Scientist: This site on the SIS domain-containing protein mixes charged side chains, hydrophobic groups and exposed backbone. How can a minibinder cover the greasy parts while compensating polar groups for the water they lose?

The target sequence is: MSDSKLFSLFQEHNQAMEQSLALSADMLDPLASALAESFAQGQRLFLLGSGTLAPVAAAIAQSFSYQLNMERPSLPAVSLEPSAGVASALVAAEDYSRVYSGPLQALAQPGDQLVIFDSTADPAVITAAQLAQDIGCAVTVFCTIDSAPWHDVAVSALAPIPETPAGRAAEVLLFLGHALCQMVESELFGM

The starting binder, of 87 residues, is: DDDDRLRERLRRLYREFMDMDDDEARAFIADLLDDGYDFDDDLRDFLDDFRRSDDHSRRERRRVFFQVLFALYGKDYEDFFRKRQRR

A model of the two together, with the target as the first chain:
């Protein structure tokens, strides 16, 4: 009945969502405005999801680059997920630390934005954030793990997501990314 | 080419409008309303509300700019967000 397994999973989802929103809501408005400004200046959004968050980052990038819930111009957003062939080649060359920073070096320009969904604190992700800042990008991190590795990286914003199972973290970040996209759409295309 | 030049001019105008103080921005919008552009009633009401406001957040400024851009430039509005030129 109301205590079925499905309902308890729904309650767990809602609790994770409420806790995450409480921690990150104050950051979302300024981030949406920064993205809207960046797009208005002809600049690009890069999304990076580490580990199992890569598909989440890709889905959010697609929402900007095509459309989400309203018809509007495409916004230039790119997910930094490598192809399997590129990832394999970098591992074989002992050069995996460049998996994200390589594409950033080739594509990013001053004023671009990088949004990271981090579940790993992988050195490759940290390297990408540092490079983006050196180029002149603003970097925002949603961190689903202990954020200590990020404290020495002077990112533009760091939002902890509460310690939750990986699947719950993915659900939360998909929501936050969709909300971010709709907030940017409101600033650029709304009345 | 001509499309790139227009896009650059529109981005320059965007920065100029965003950098105006509130009195300058109100005056800019008042002039648009007086110039007889064929804005629909909803857009006229939206611009009129902006003109009468004492404060403008940056979010409000962006909305006003892009609504005017869309009304005046249609197709070129769609290209405004095209990635910065390559080459």
């Amino acid at each position: 009945m109301s205590d079925s397994k499905l309902f308890s999973l729904f309650q767990e989802h809602n609790q994770a969502m409420e806790q995450s929103l409480a921690l990150s809501a104050d950051m979302l408005d300024p981030l949406a405005s920064a993205l809207a400004e960046s797009f208005a200046q002809g600049q690009r959004l890069f999304l990076l999801g580490s580990g199992t968050l890569a598909p989440v980052a890709a889905a959010i990038a697609q929402s900007f680059s095509y459309q989400l819930n309203m018809e509007r111009p495409s916004l230039p957003a790119v997910s930094l997920e490598p192809s399997a062939g590129v990832a394999s080649a970098l591992v074989a060359a002992e050069d995996y630390s460049r998996v994200y920073s390589g594409p950033l070096q080739a594509l990013a320009q001053p004023g671009d934005q990088l949004v990271i969904f981090d579940s790993t604190a992988d050195p490759a992700v940290i390297t990408a954030a540092q490079l983006a800042q050196d180029i002149g990008c603003a970097v925002t991190v949603f961190c689903t793990i202990d954020s200590a590795p990020w404290h020495d990286v002077a990112v533009s914003a760091l939002a902890p997501i509460p310690e939750t199972p990986a699947g719950r973290a993915a659900e939360v970040l998909l929501f936050l990314g969709h909300a971010l996209c709709q907030m940017v759409e409101s600033e650029l295309f709304g009345m | 080419d001509d499309d790139d030049r227009l896009r650059e001019r529109l981005r320059r105008l965007y920065r100029e409008f965003m950098d105006m103080d509130d009195d300058e921005a109100r005056a800019f919008i008042a002039d648009l309303l007086d110039d007889g552009y064929d804005f629909d009633d909803d857009l006229r009401d939206f611009l009129d509300d902006f003109r009468r406001s004492d404060d403008h957040s940056r979010r409000e400024r962006r909305r006003v700019f892009f609504q005017v851009l869309f009304a005046l430039y249609g197709k070129d509005y769609e290209d405004f967000f095209r990635k910065r030129q390559r080459r």

Colleague: We can compare each mutant with the baseline, the best design so far. All the structures and binding effects come from computer models, not measurements.

Scientist: What does Phe46Leu do in the binder's third helix?

Colleague: It is predicted to bind far more weakly. Phe46 rests against the target's Met191, and the mutant has no reliable placement on the target, so its contacts are unknown.

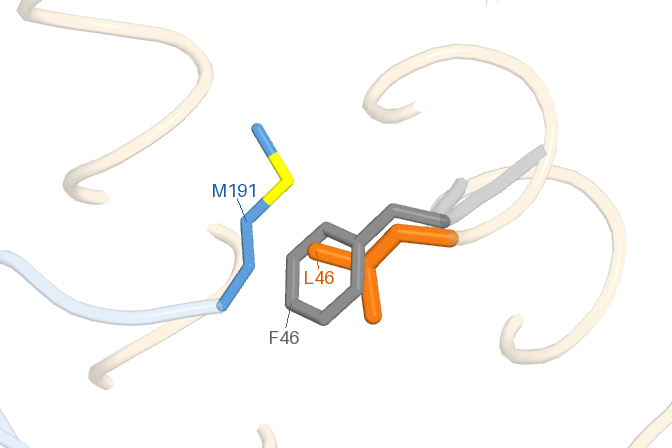
Phe46Leu is overlaid on the baseline pose near target Met191, with the old side chain gray, the new one orange and the target blue. Dashes in these pictures mark polar contacts in a single prediction; the description keeps to bonds found in a majority of the models.

Scientist: And Phe81Leu, in the loop after the fifth helix?

Colleague: Predicted binding is much weaker. Phe81 nestles among the target's Phe39, Leu75, Leu188 and Phe189. Leucine may be too small to span this hydrophobic patch, although the mutant's position is uncertain.

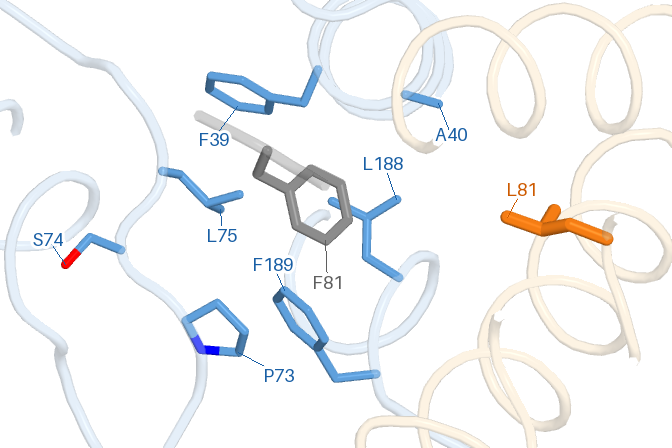
Phe81Leu is overlaid on the baseline pose beside target Phe39, Leu75, Leu188 and Phe189.

Scientist: What about Phe80Tyr, next door in the fifth helix?

Colleague: That mutant is predicted to bind more tightly, and becomes the baseline. The ring still lies against target Ala40, and the added hydroxyl hydrogen-bonds to that residue's backbone. Gaining a polar bond without sacrificing packing probably explains the benefit.

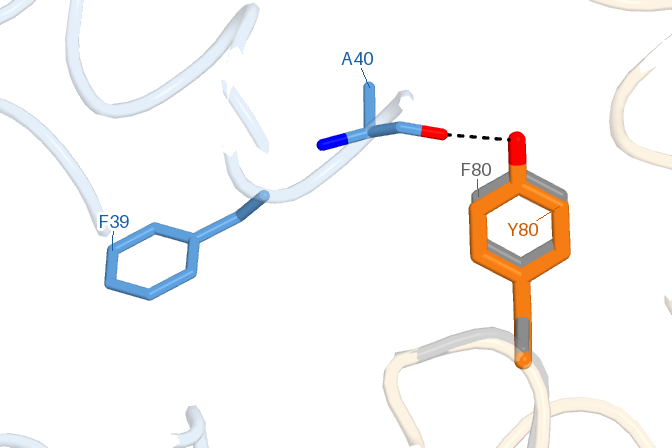
Phe80Tyr is shown with target Phe39 and Ala40.

Scientist: How does Arg59His fare in the fourth helix?

Colleague: Far weaker binding is predicted, with no dependable pose. Arg59 forms salt bridges to target Asp29 and Glu187 and a hydrogen bond to Ser33. Histidine, shorter and mostly neutral, is unlikely to replace them.

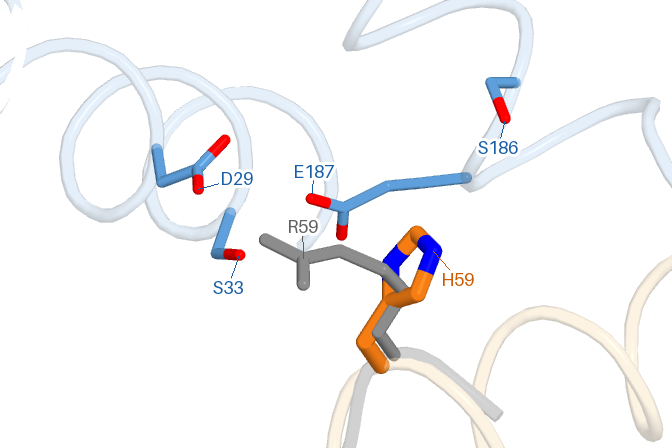
Arg59His is overlaid on the baseline pose near target Asp29, Ser33 and Glu187.

Scientist: And Arg59Glu?

Colleague: It too is predicted to bind much more weakly, and its placement is unresolved. Glutamate puts negative charge where arginine pairs with the target's acids, so repulsion is plausible.

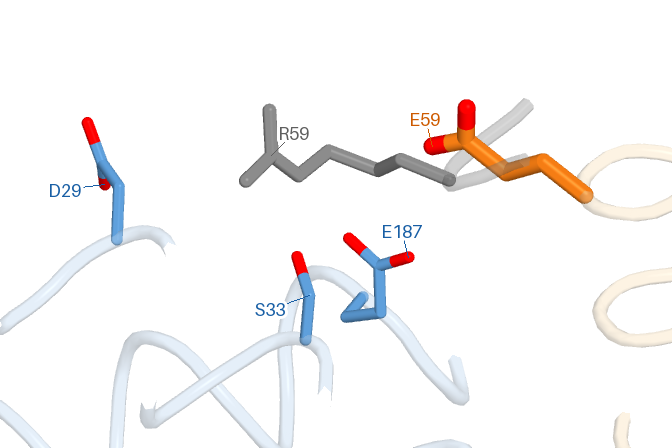
Arg59Glu is shown with target Asp29, Ser33 and Glu187.

Scientist: What happens with Tyr77Leu in the fifth helix?

Colleague: Predicted binding becomes far weaker. Tyr77 lies against target Pro73 and Phe189, both good partners for an aromatic ring. The mutant docks uncertainly, perhaps because leucine lacks that broad, flat face.

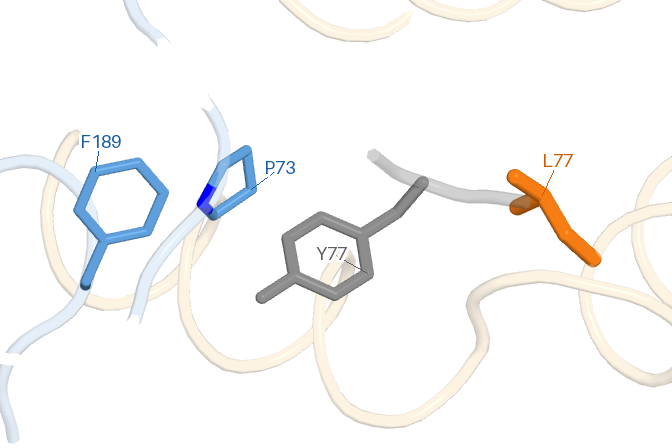
Tyr77Leu is overlaid on the baseline pose beside target Pro73 and Phe189.

Scientist: And Arg15Tyr, in the first helix?

Colleague: The prediction is much weaker binding, without a trustworthy arrangement. Arg15 leans on target Gln41 and hydrogen-bonds to it. A stiff ring may be unable to position its donor as flexible arginine does.

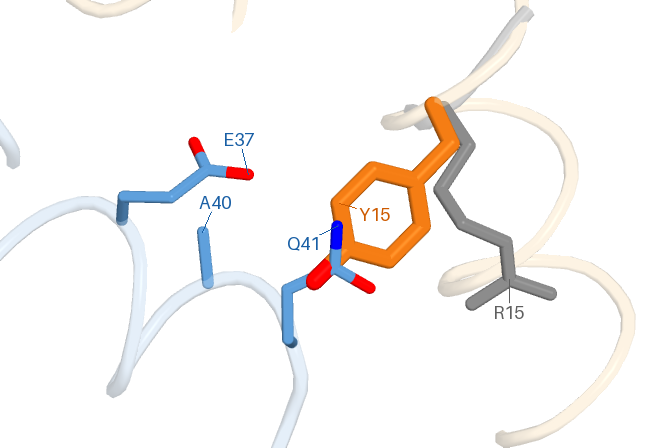
Arg15Tyr is overlaid on the baseline pose near target Glu37, Ala40 and Gln41.

Scientist: What does Lys83Pro do in the binder's terminal loop?

Colleague: Predicted binding is stronger, so Pro83 joins Tyr80 in the baseline. Lys83 hydrogen-bonds to target Gln43 and Gln109, pairs with Asp112 and touches Gln43 and Arg44. Proline gives up the polar bonds and sits against target Arg44 and Pro76. It may help by stiffening the loop and removing a positive charge near Arg44.

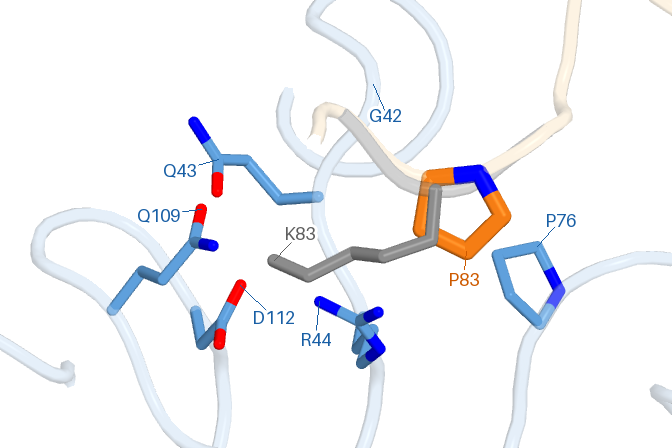
Lys83Pro is shown with target Gln43, Arg44, Pro76, Gln109 and Asp112.

Scientist: How about Phe81Gln in that loop?

Colleague: This mutant is predicted to bind far more weakly, and cannot be placed with confidence. The baseline ring covers the target's hydrophobic patch, now including Pro73. Burying a polar amide there would probably be costly.

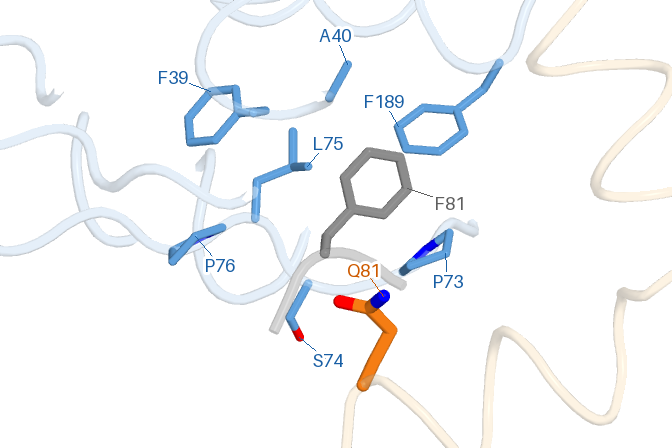
Phe81Gln is overlaid on the baseline pose beside target Phe39, Pro73, Leu75 and Phe189.

Scientist: And Tyr80Val, in the fifth helix?

Colleague: Predicted binding is much weaker. Valine only grazes target Phe39, Ala40 and Gly42, losing tyrosine's packing and its hydrogen bond to the Ala40 backbone. The position seems to need a longer reach.

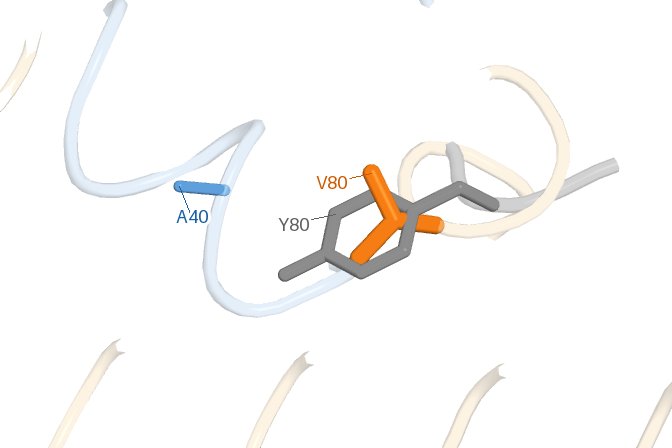
Tyr80Val is shown with target Ala40.

Scientist: What does Phe81Leu do on the current baseline?

Colleague: Again it is predicted to bind far more weakly, but this time there is a pose to interpret. Leucine keeps target Pro73 and Phe189 while losing Phe39, Leu75 and Leu188, which suggests that hydrophobicity without sufficient size is inadequate. Binder Arg58 also loses its salt bridge to target Glu37.

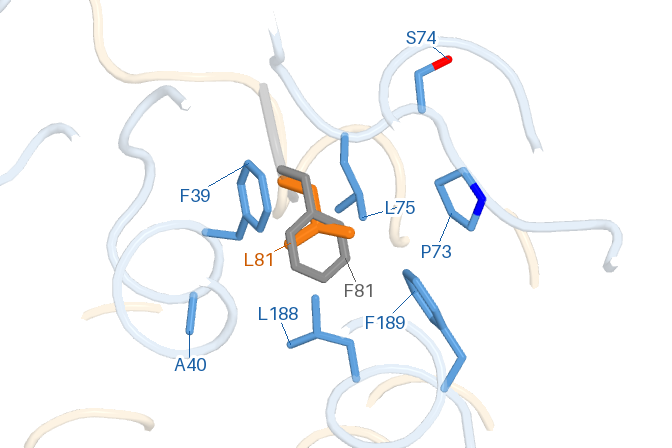
Phe81Leu is shown with target Phe39, Pro73, Leu75, Leu188 and Phe189.

Scientist: Back in the third helix, what about Phe46Ile?

Colleague: Predicted binding is essentially unchanged, and the baseline keeps Phe46. Isoleucine makes no lasting contact with the target, and binder Gln67 loses its packing against target Met191 and its bonds to the Phe189 and Gly190 backbone. The ring's contact with Met191 thus seems dispensable, and the contacts don't explain why leucine fares so differently.

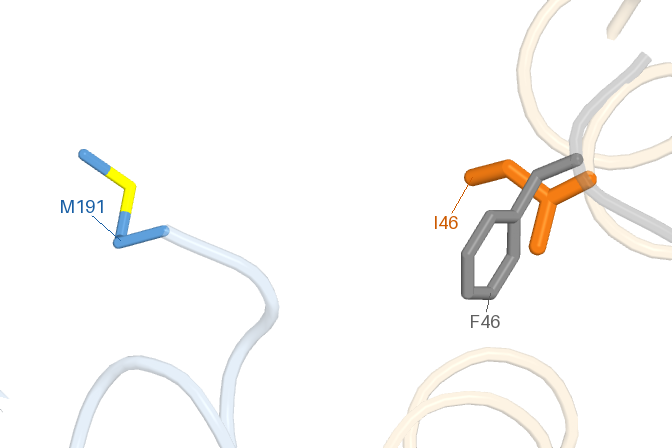
Phe46Ile is shown with target Met191.

Scientist: And Phe70Arg, in the fourth helix?

Colleague: It is predicted to bind far more tightly, and becomes the baseline. Neither side chain touches the target consistently, but the neighbors shift. Binder Arg59 gains packing against target Ser186, and binder Arg62 against Glu187 and Leu188. Meanwhile, binder Arg59 loses its hydrogen bond to target Ser33, Arg63 its packing against Glu187, and Gln67 its bond to the Phe189 backbone. The helix may settle differently, though these exchanges don't clearly explain so large a gain.

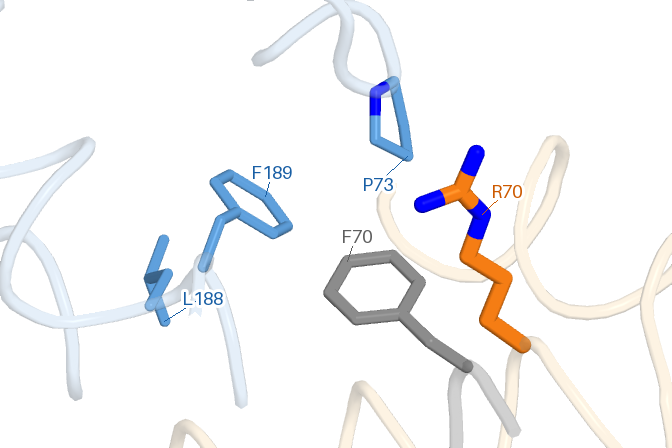
Phe70Arg is shown with target Pro73, Leu188 and Phe189.

Scientist: What comes of Arg62Ala in the same helix?

Colleague: Much weaker binding is predicted, with no settled pose. Arg62 bridges target Glu37 and Glu187 through its charge while lying against Ala36, Glu187 and Leu188. Alanine offers neither that charge nor that length.

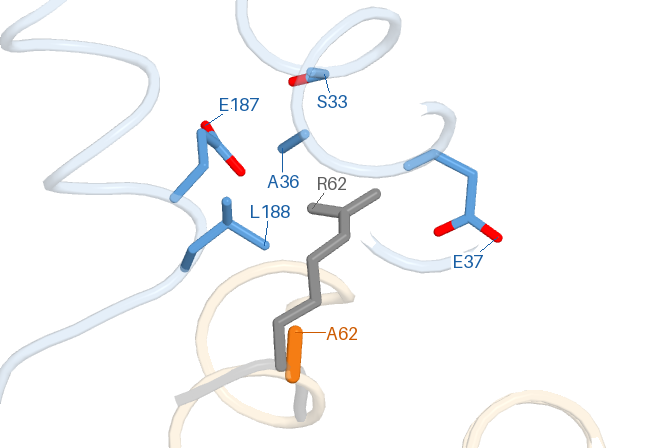
Arg62Ala is overlaid on the baseline pose near target Ala36, Glu37, Glu187 and Leu188.

Scientist: And Arg62Gln?

Colleague: Predicted binding is again far weaker, and the docking is unreliable. Glutamine can donate hydrogen bonds but cannot form salt bridges, which suggests the target's glutamates need a long, positive partner.

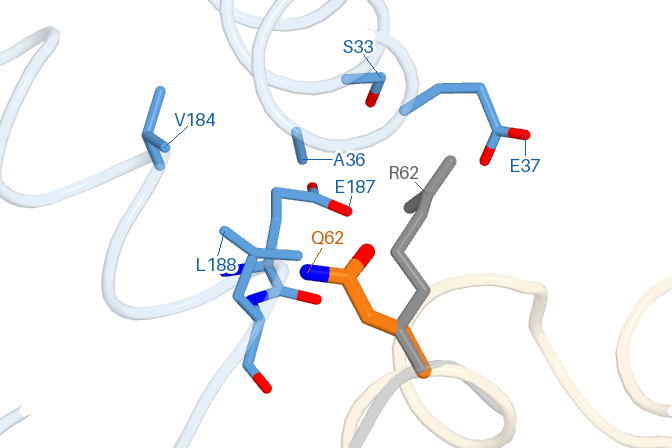
Arg62Gln is overlaid on the baseline pose near target Ala36, Glu37, Glu187 and Leu188.

Scientist: How does Arg59Phe fare, one helical turn away?

Colleague: It is predicted to bind much more weakly, with no convincing placement. Arg59 now rests against target Ser186 and Glu187 and keeps its salt bridge to the latter. Phenylalanine offers bulk but, like histidine and glutamate, lacks the steady positive charge that seems to matter here.

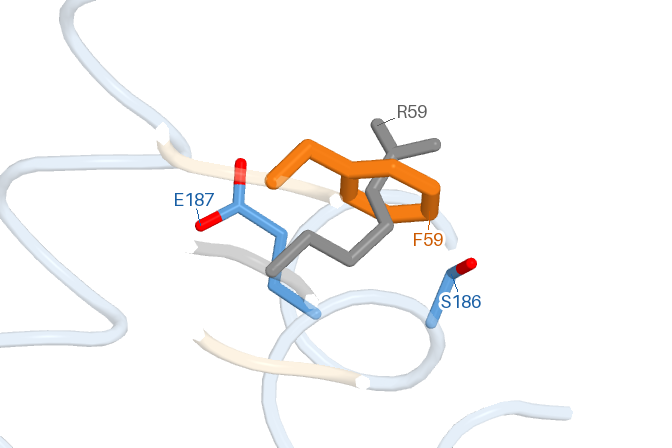
Arg59Phe is shown with target Ser186 and Glu187.

Scientist: What about Arg11His in the first helix?

Colleague: Predicted binding is far weaker, and the pose is uncertain. Arg11 lies against target Gly42. Histidine may fall short of it, but that modest contact hardly explains the size of the loss.

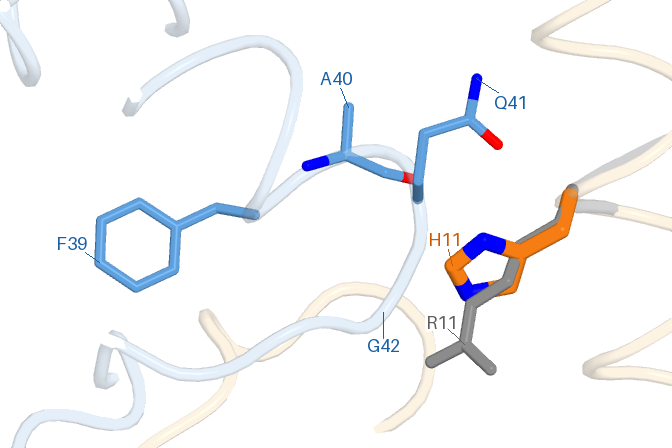
Arg11His is overlaid on the baseline pose near target Ala40, Gln41 and Gly42.

Scientist: Which design comes out best overall?

Colleague: Phe80Tyr+Lys83Pro+Phe70Arg, which is predicted to bind far more tightly than the starting binder and has a confidently modelled interface.

Its sequence is: DDDDRLRERLRRLYREFMDMDDDEARAFIADLLDDGYDFDDDLRDFLDDFRRSDDHSRRERRRVFFQVLRALYGKDYEDYFRPRQRR

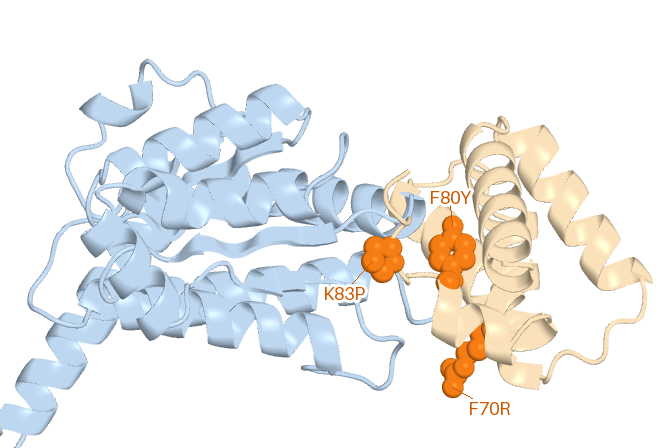
The final complex shows the target in pale blue and the binder in pale orange, with the side chains of Phe80Tyr+Lys83Pro+Phe70Arg as orange spheres.

Scientist: So what does this target want from a binder?

Colleague: The predictions favor long, positive side chains facing its acids: binder Arg59 at target Glu187, and Arg62 between Glu37 and Glu187. They favor aromatic rings, binder Tyr77 and Phe81, on the hydrophobic patch around target Pro73 and Phe189, and a tyrosine at binder position 80 to reach the backbone of target Ala40. Binder Arg11 and Arg15 are worth keeping beside target Gly42 and Gln41. Proline suits binder position 83, and arginine suits 70, apparently indirectly.

They argue against removing or reversing the charge at binder positions 59 and 62, or trading the rings at 77, 80 and 81 for smaller side chains. Even similar residues need separate checks, since binder position 46 tolerates isoleucine on one baseline but not leucine on another.